The target is the small subunit of acetolactate synthase from Agathobaculum, possibly just one domain of it. The site in question combines a helical surface of mixed hydrophobic and charged residues with neighboring strands and a short loop.

Target sequence: MVLEQIMKQLAKLEEVMHVVHLEEDSSCCSELVFVKLHTPDGGVRSDIRQLCDLYGARVVDTQESEIIIELSEVPSRIDAFLDVISNFKILEMSRSGVTAIEK

Starting design, an 81-residue minibinder: SSEEREKALNEQLLDEAEDLEELLDQLAEEIKEAGGGMEREKEILKAAQEATSMLKTAAEKNESVSEASSAITKVMLMINN

Predicted structure:
């Protein structure tokens, strides 16, 4: 009787942990973002290129005073990148949302 | 979003762990009131309390729950033996 109650609650808990495990270990997640930034001078452009190299972002278009960059990464790294890039003037941003598939 | 779903699952996990902790505390008092015996149940209860504490800690810190899951499985095996 005592052990039956414990077993019942452990089984519930194990079921939840199994779902958590499937979400964390068995899925590939990615999100795509495009950011258009104002580049008033070459110093700002150089700083942005260095940040792109650090985060693995691509420069996909370059204009006289604008740059468009693309990053495809896990959501937490997208968030970290946007945090850092927020120091620059963001003209436009397009964010896909998260896409996931089970491994 | 994936972060919202992961957070919701983690909160559900903490809620279930807290419910289990309350149950274990209640059963510990019942065993104490019985005044002796029930050594197998005491051993299993202690193992369950330790596993539950491990799970709460991992969930509160957003760490892997794999070790806690293993500990819980071991308690379930103890009960079935």
């Amino acid at each position: 009787m005592v052990l039956e109650q414990i077993m019942k609650q452990l089984a519930k808990l194990e079921e939840v942990m199994h779902v958590v495990h499937l979400e964390e270990d068995s899925s590939c997640c990615s999100e795509l973002v495009f950011v258009k930034l104002h580049t008033p001078d070459g110093g700002v452009r150089s700083d942005i290129r260095q940040l792109c190299d650090l985060y693995g972002a691509r420069v996909v278009d370059t204009q006289e005073s604008e740059i468009i960059i693309e990053l495809s990464e896990v959501p937490s790294r997208i968030d970290a990148f946007l945090d850092v890039i927020s120091n620059f003037k963001i003209l436009e941003m397009s964010r896909s949302g998260v896409t996931a598939i089970e491994k | 979003s994936s972060e919202e779903r992961e957070k919701a699952l983690n909160e559900q996990l903490l809620d279930e762990a807290e419910d289990l902790e309350e149950l274990l505390d209640q059963l510990a008092e019942e065993i104490k009131e019985a005044g002796g015996g029930m050594e197998r149940e005491k051993e299993i209860l202690k193992a369950a309390q330790e596993a539950t504490s491990m799970l709460k800690t991992a969930a509160e810190k957003n760490e892997s729950v794999s070790e806690a899951s293993s500990a819980i499985t071991k308690v379930m095996l103890m009960i079935n033996n």

Nothing here was measured: all structures and binding effects are computational predictions. Each trial edited the best binder so far, called the reference. The first reference was the starting design, which could not be placed reliably on the target.

## Trial 1: S2E/I72Q

S2E/I72Q was disfavored by the calculation. It put an acid in binder helix 1 and replaced a hydrophobic residue in helix 3 with a polar one. Neither version had a dependable pose, so contacts could not explain the difference.

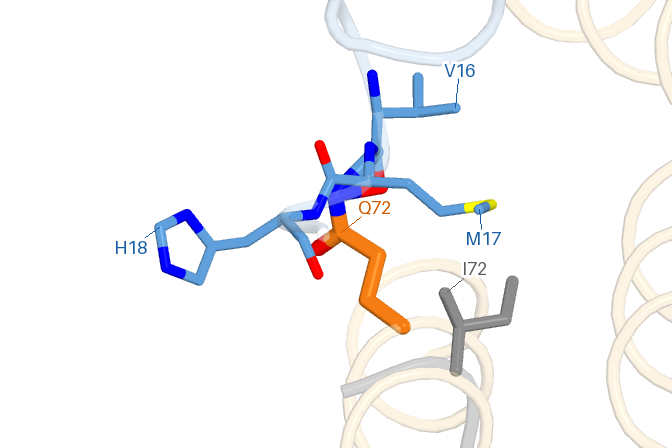
I72Q with the old binder laid onto the new pose, showing the old side chain in gray, the new one in orange and target V16, M17 and H18 in blue. In every panel, a dashed line is a polar contact in that particular model; the text counts only contacts that most of the models share.

## Trial 2: I79L

With I79L, computed binding went up sharply, and the edit was kept. The binder now adopted a well-defined pose, with L79 in helix 3 against target L3 and M7. Leucine branches farther from the backbone than isoleucine and is better suited to helices, so either fit or helix stability may have helped.

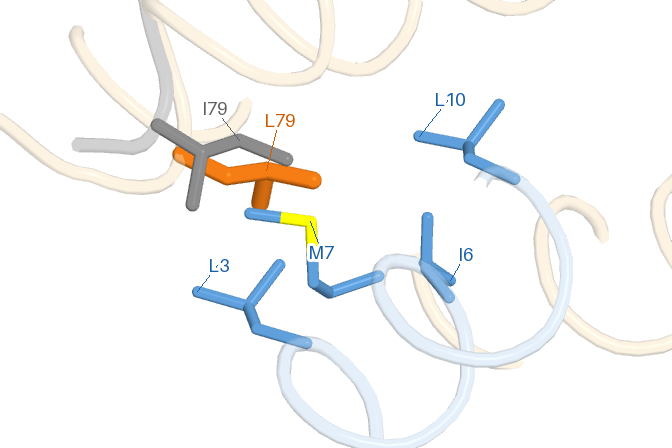
I79L near target L3, I6, M7 and L10, with the old binder superimposed on the new pose.

## Trial 3: L55Y

L55Y was predicted to destabilize the complex severely. The leucine in binder helix 2 had rested against target L13 and M17, and with tyrosine the pose became uncertain again. A bulky ring with a hydroxyl probably did not fit this hydrophobic patch.

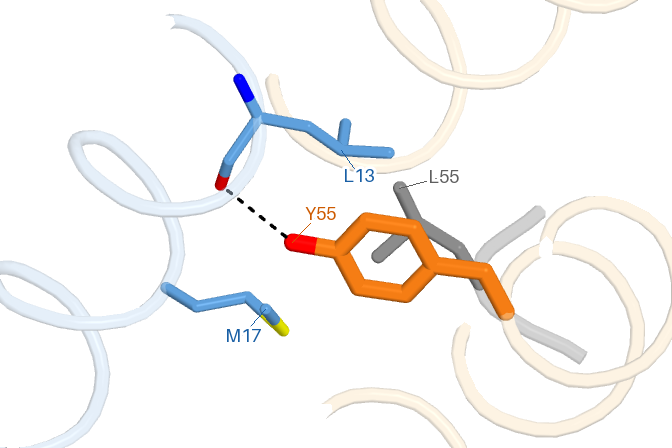
L55Y beside target L13 and M17.

## Trial 4: A68P

A68P left computed binding about level and was not adopted. Both residues only grazed target M17. Proline usually disrupts helices, but may have been tolerated this close to the start of binder helix 3.

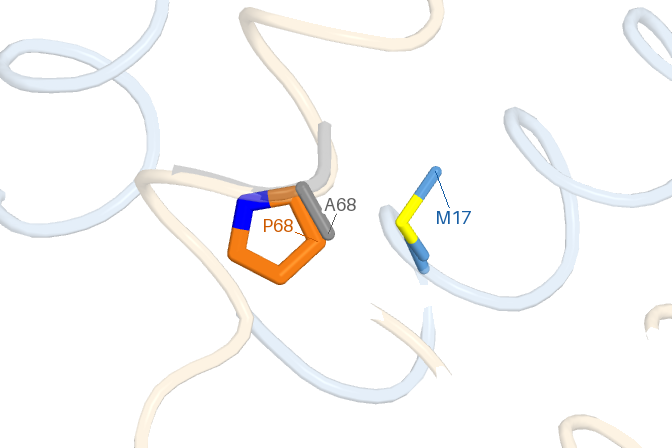
A68P next to target M17.

## Trial 5: E6L

E6L came out ahead in the prediction and joined the reference. The glutamate in helix 1 had no consistent partner, whereas leucine lay against target E23. Removing a negative charge beside that acid plausibly let the helix settle closer. Binder S2 also gained hydrogen bonds to target E23 and S27 and contact with A100, while binder S70 lost its hold on target A80 and D83.

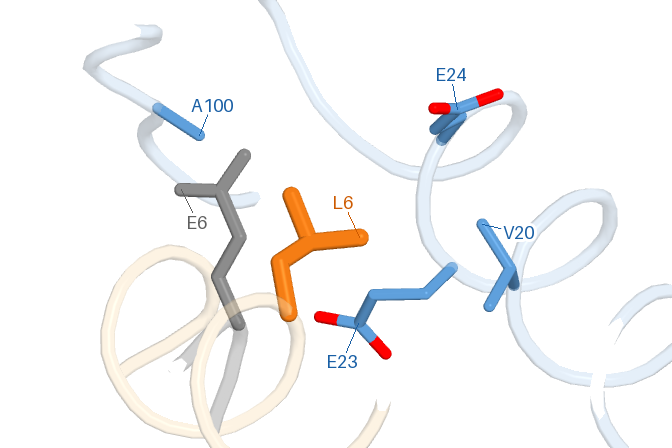
E6L among target V20, E23, E24 and A100, with the old binder overlaid on the new pose.

## Trial 6: E63Q

The calculation favored E63Q, which was carried forward. This loop glutamate had formed a salt bridge with target R95 but also sat near the negative charge of target D79. Glutamine stayed against R95 and hydrogen-bonded to it, while binder S64 gained a hydrogen bond to D79 and binder S2 met target E102. Relief of repulsion seems to have outweighed the lost salt bridge.

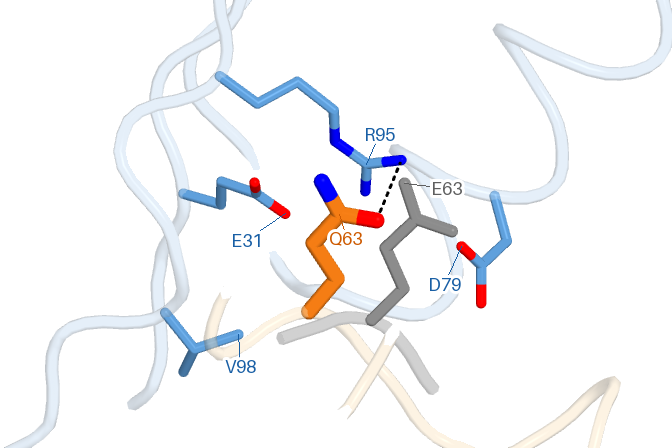
E63Q with target E31, D79, R95 and V98.

## Trial 7: R5I/S66K

Computed binding went down with R5I/S66K. Isoleucine kept the arginine's contact with target E23 but lost its salt bridges to E23 and E102. Lysine gave up the serine's faint contacts with target H21 and D79. The missing salt bridges were the likelier cause, though the edits were not separated.

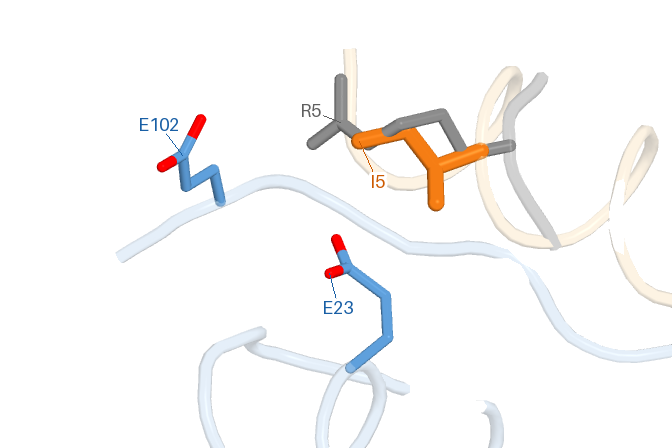
R5I alongside target E23 and E102.

## Trial 8: E30L/T73I

E30L/T73I was computed to be unfavorable. Leucine touched target V2, as glutamate had, while isoleucine in helix 3 pressed against target E14, which threonine had only brushed. Crowding a carboxylate with a nonpolar group may cost hydration, but this pair alone could not assign blame.

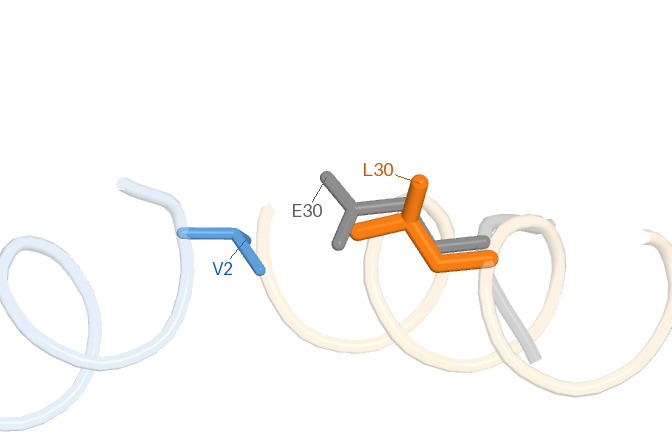
E30L beside target V2.

## Trial 9: S1K/M76Y

S1K/M76Y came out behind in the prediction. Binder position 1 had no lasting contact either way. Methionine in helix 3 had spanned target M7, L10, A11 and E14, whereas tyrosine reached only M7 and L10. The rigid ring probably followed this surface less well, even though binder T73 gained a backbone hydrogen bond to target E14.

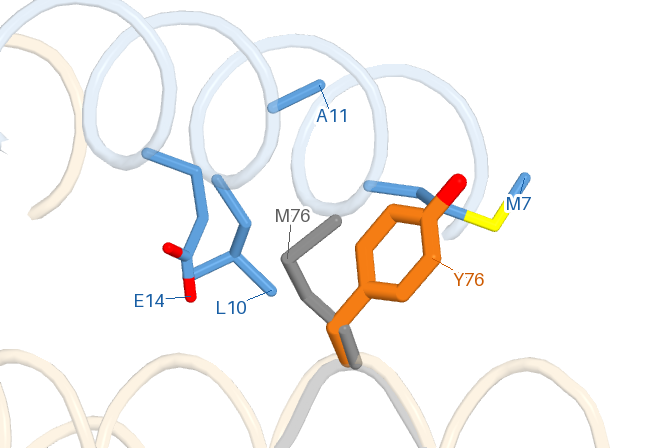
M76Y with target M7, L10, A11 and E14.

## Trial 10: D19F/E30V

D19F/E30V was roughly neutral in the calculation, so the reference stood. Phenylalanine made fuller contact with target Q9 than aspartate had, and binder E16 reached target K12, but valine lost the glutamate's contact with target V2. These helix 1 changes may have canceled, or each mattered little.

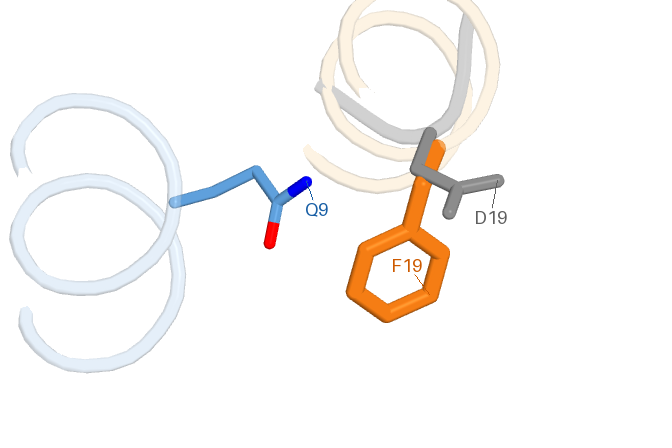
D19F next to target Q9.

## Trial 11: N62M

N62M made no clear difference to predicted binding and was dropped. Both versions of this loop residue formed a backbone-to-backbone hydrogen bond with target V98, which presumably explains why the side chain could change.

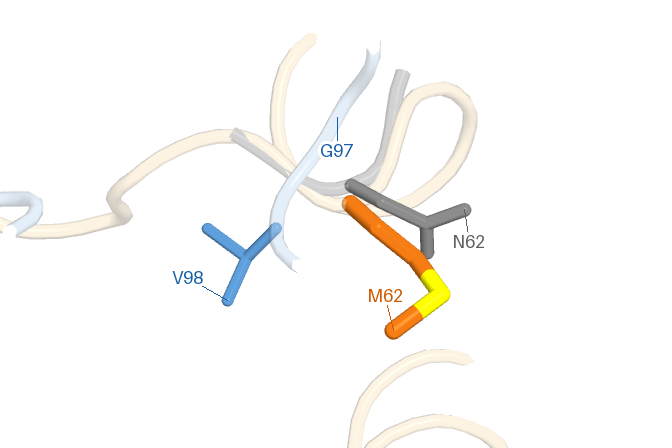
N62M near target G97 and V98.

## Trial 12: E18K

E18K tied with the reference in the prediction and was not retained. Neither side chain in helix 1 engaged the target consistently, so even a charge reversal apparently had little to act on.

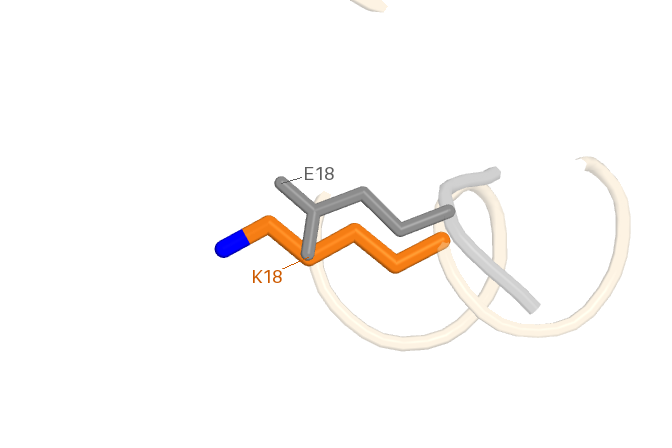
E18K, with no target residue near enough to be drawn.

## Trial 13: T73I

T73I on its own was predicted to destabilize the complex. A glancing contact with target E14 again became close packing, and added contacts elsewhere, with target L13, M17 and V98, did not compensate. This edit could therefore account for trial 8, possibly by shielding the acid from water without offering a polar partner.

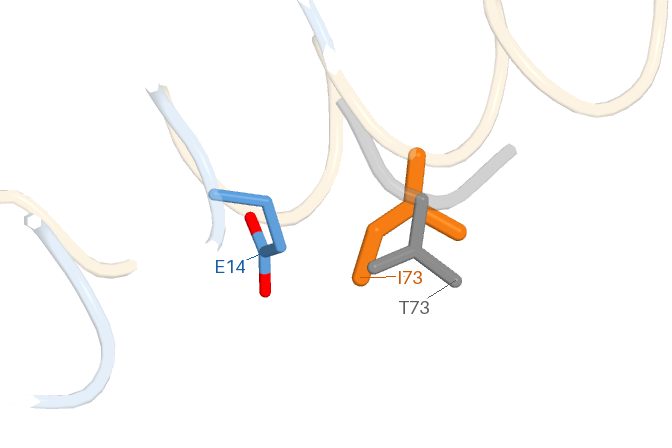
T73I beside target E14.

## Trial 14: E30K

Computed binding held steady with E30K, and the reference was unchanged. Lysine lay against target V2 just as glutamate had, suggesting that this contact used the side chain's carbon atoms rather than its charge.

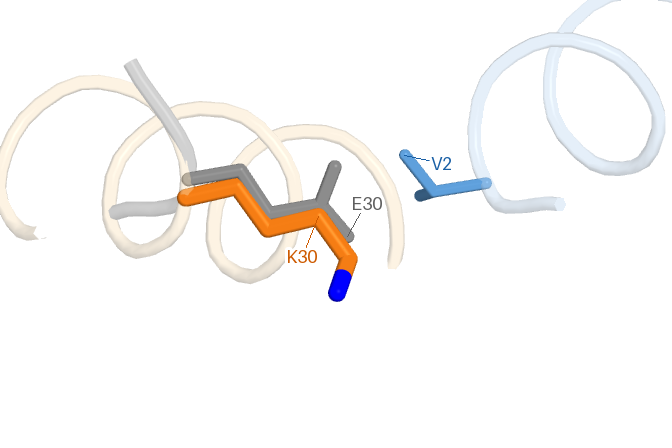
E30K alongside target V2.

## Trial 15: S2R/L23V

S2R/L23V was strongly disfavored by the calculation. Arginine added salt bridges to target E23 and E102 and a hydrogen bond to S26, but lost contact with I101. Binder L23 had covered target V2, Q5, I6 and Q9, whereas valine reached only Q5 and I6. Lost packing and valine's weaker helix preference are plausible causes, although the bulky arginine cannot be ruled out.

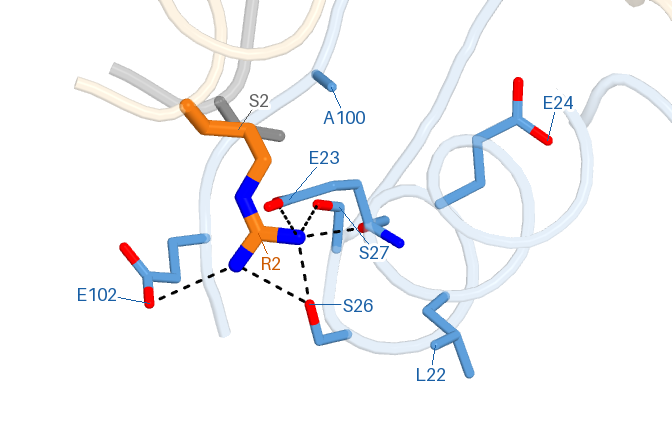
S2R among target L22, E23, E24, S26, S27, A100 and E102.

## Trial 16: E3Y/E22K

E3Y/E22K was predicted to stabilize the complex, and both edits were kept. Tyrosine settled against target T99, where glutamate had only skimmed T99 and A100. Binder position 22 had no regular partner before or after, and binder E16 lost a hydrogen bond to target Q9. The new ring contact may have helped, as may the reduced negative charge facing an acid-rich target, but neither edit was tested alone.

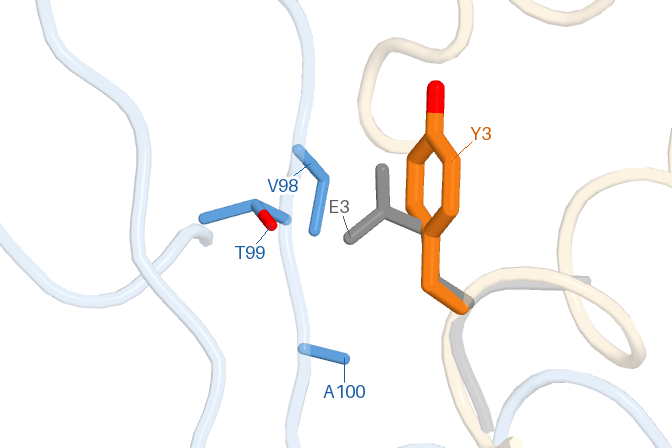
E3Y near target V98, T99 and A100.

## The final design

The best design combined E3Y/E6L/E22K/E63Q/I79L. It came out far ahead of the start in the prediction, with a confidently modelled interface.

Final sequence: SSYERLKALNEQLLDEAEDLEKLLDQLAEEIKEAGGGMEREKEILKAAQEATSMLKTAAEKNQSVSEASSAITKVMLMLNN

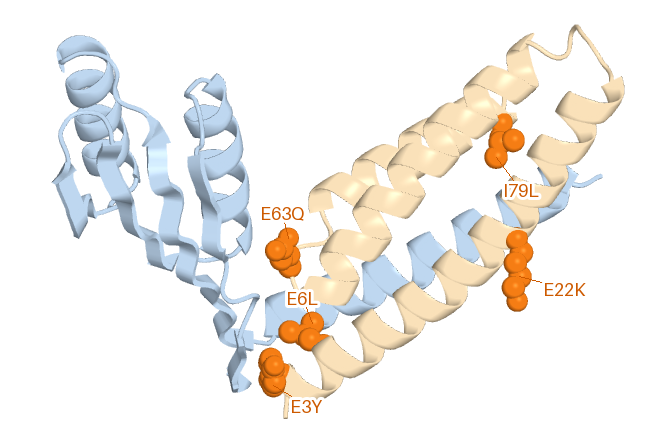
The whole final complex, with the target in pale blue, the binder in pale orange and side chains that differ from the start as orange spheres.

## What this target wants

The predictions favored well-fitted aliphatic side chains along the target's helical surface. Binder L20, L23, L27, M76 and L79 covered the stretch from target V2 to L13, while binder L9, L13, L55 and I72 extended the contact toward target V20. Leucine at binder position 79 gave the largest computed gain. The calculations also supported keeping leucine at 55 and, less directly, leucine at 23 and methionine at 76.

Near the target's acids, the predictions favored neutral replacements for glutamate: leucine at binder position 6 and glutamine at 63. The best design also used serine at 2 for hydrogen bonds, tyrosine at 3 for packing, arginine at 5 for salt bridges and the backbone at 62 to pair with target V98. Binder positions 18, 30, 62 and 68 tolerated the single edits tried.

The calculations argued against tyrosine at binder position 55 and isoleucine in place of threonine at 73. Paired edits also cautioned against tyrosine at 76, valine at 23, arginine at 2 and removing the arginine at 5.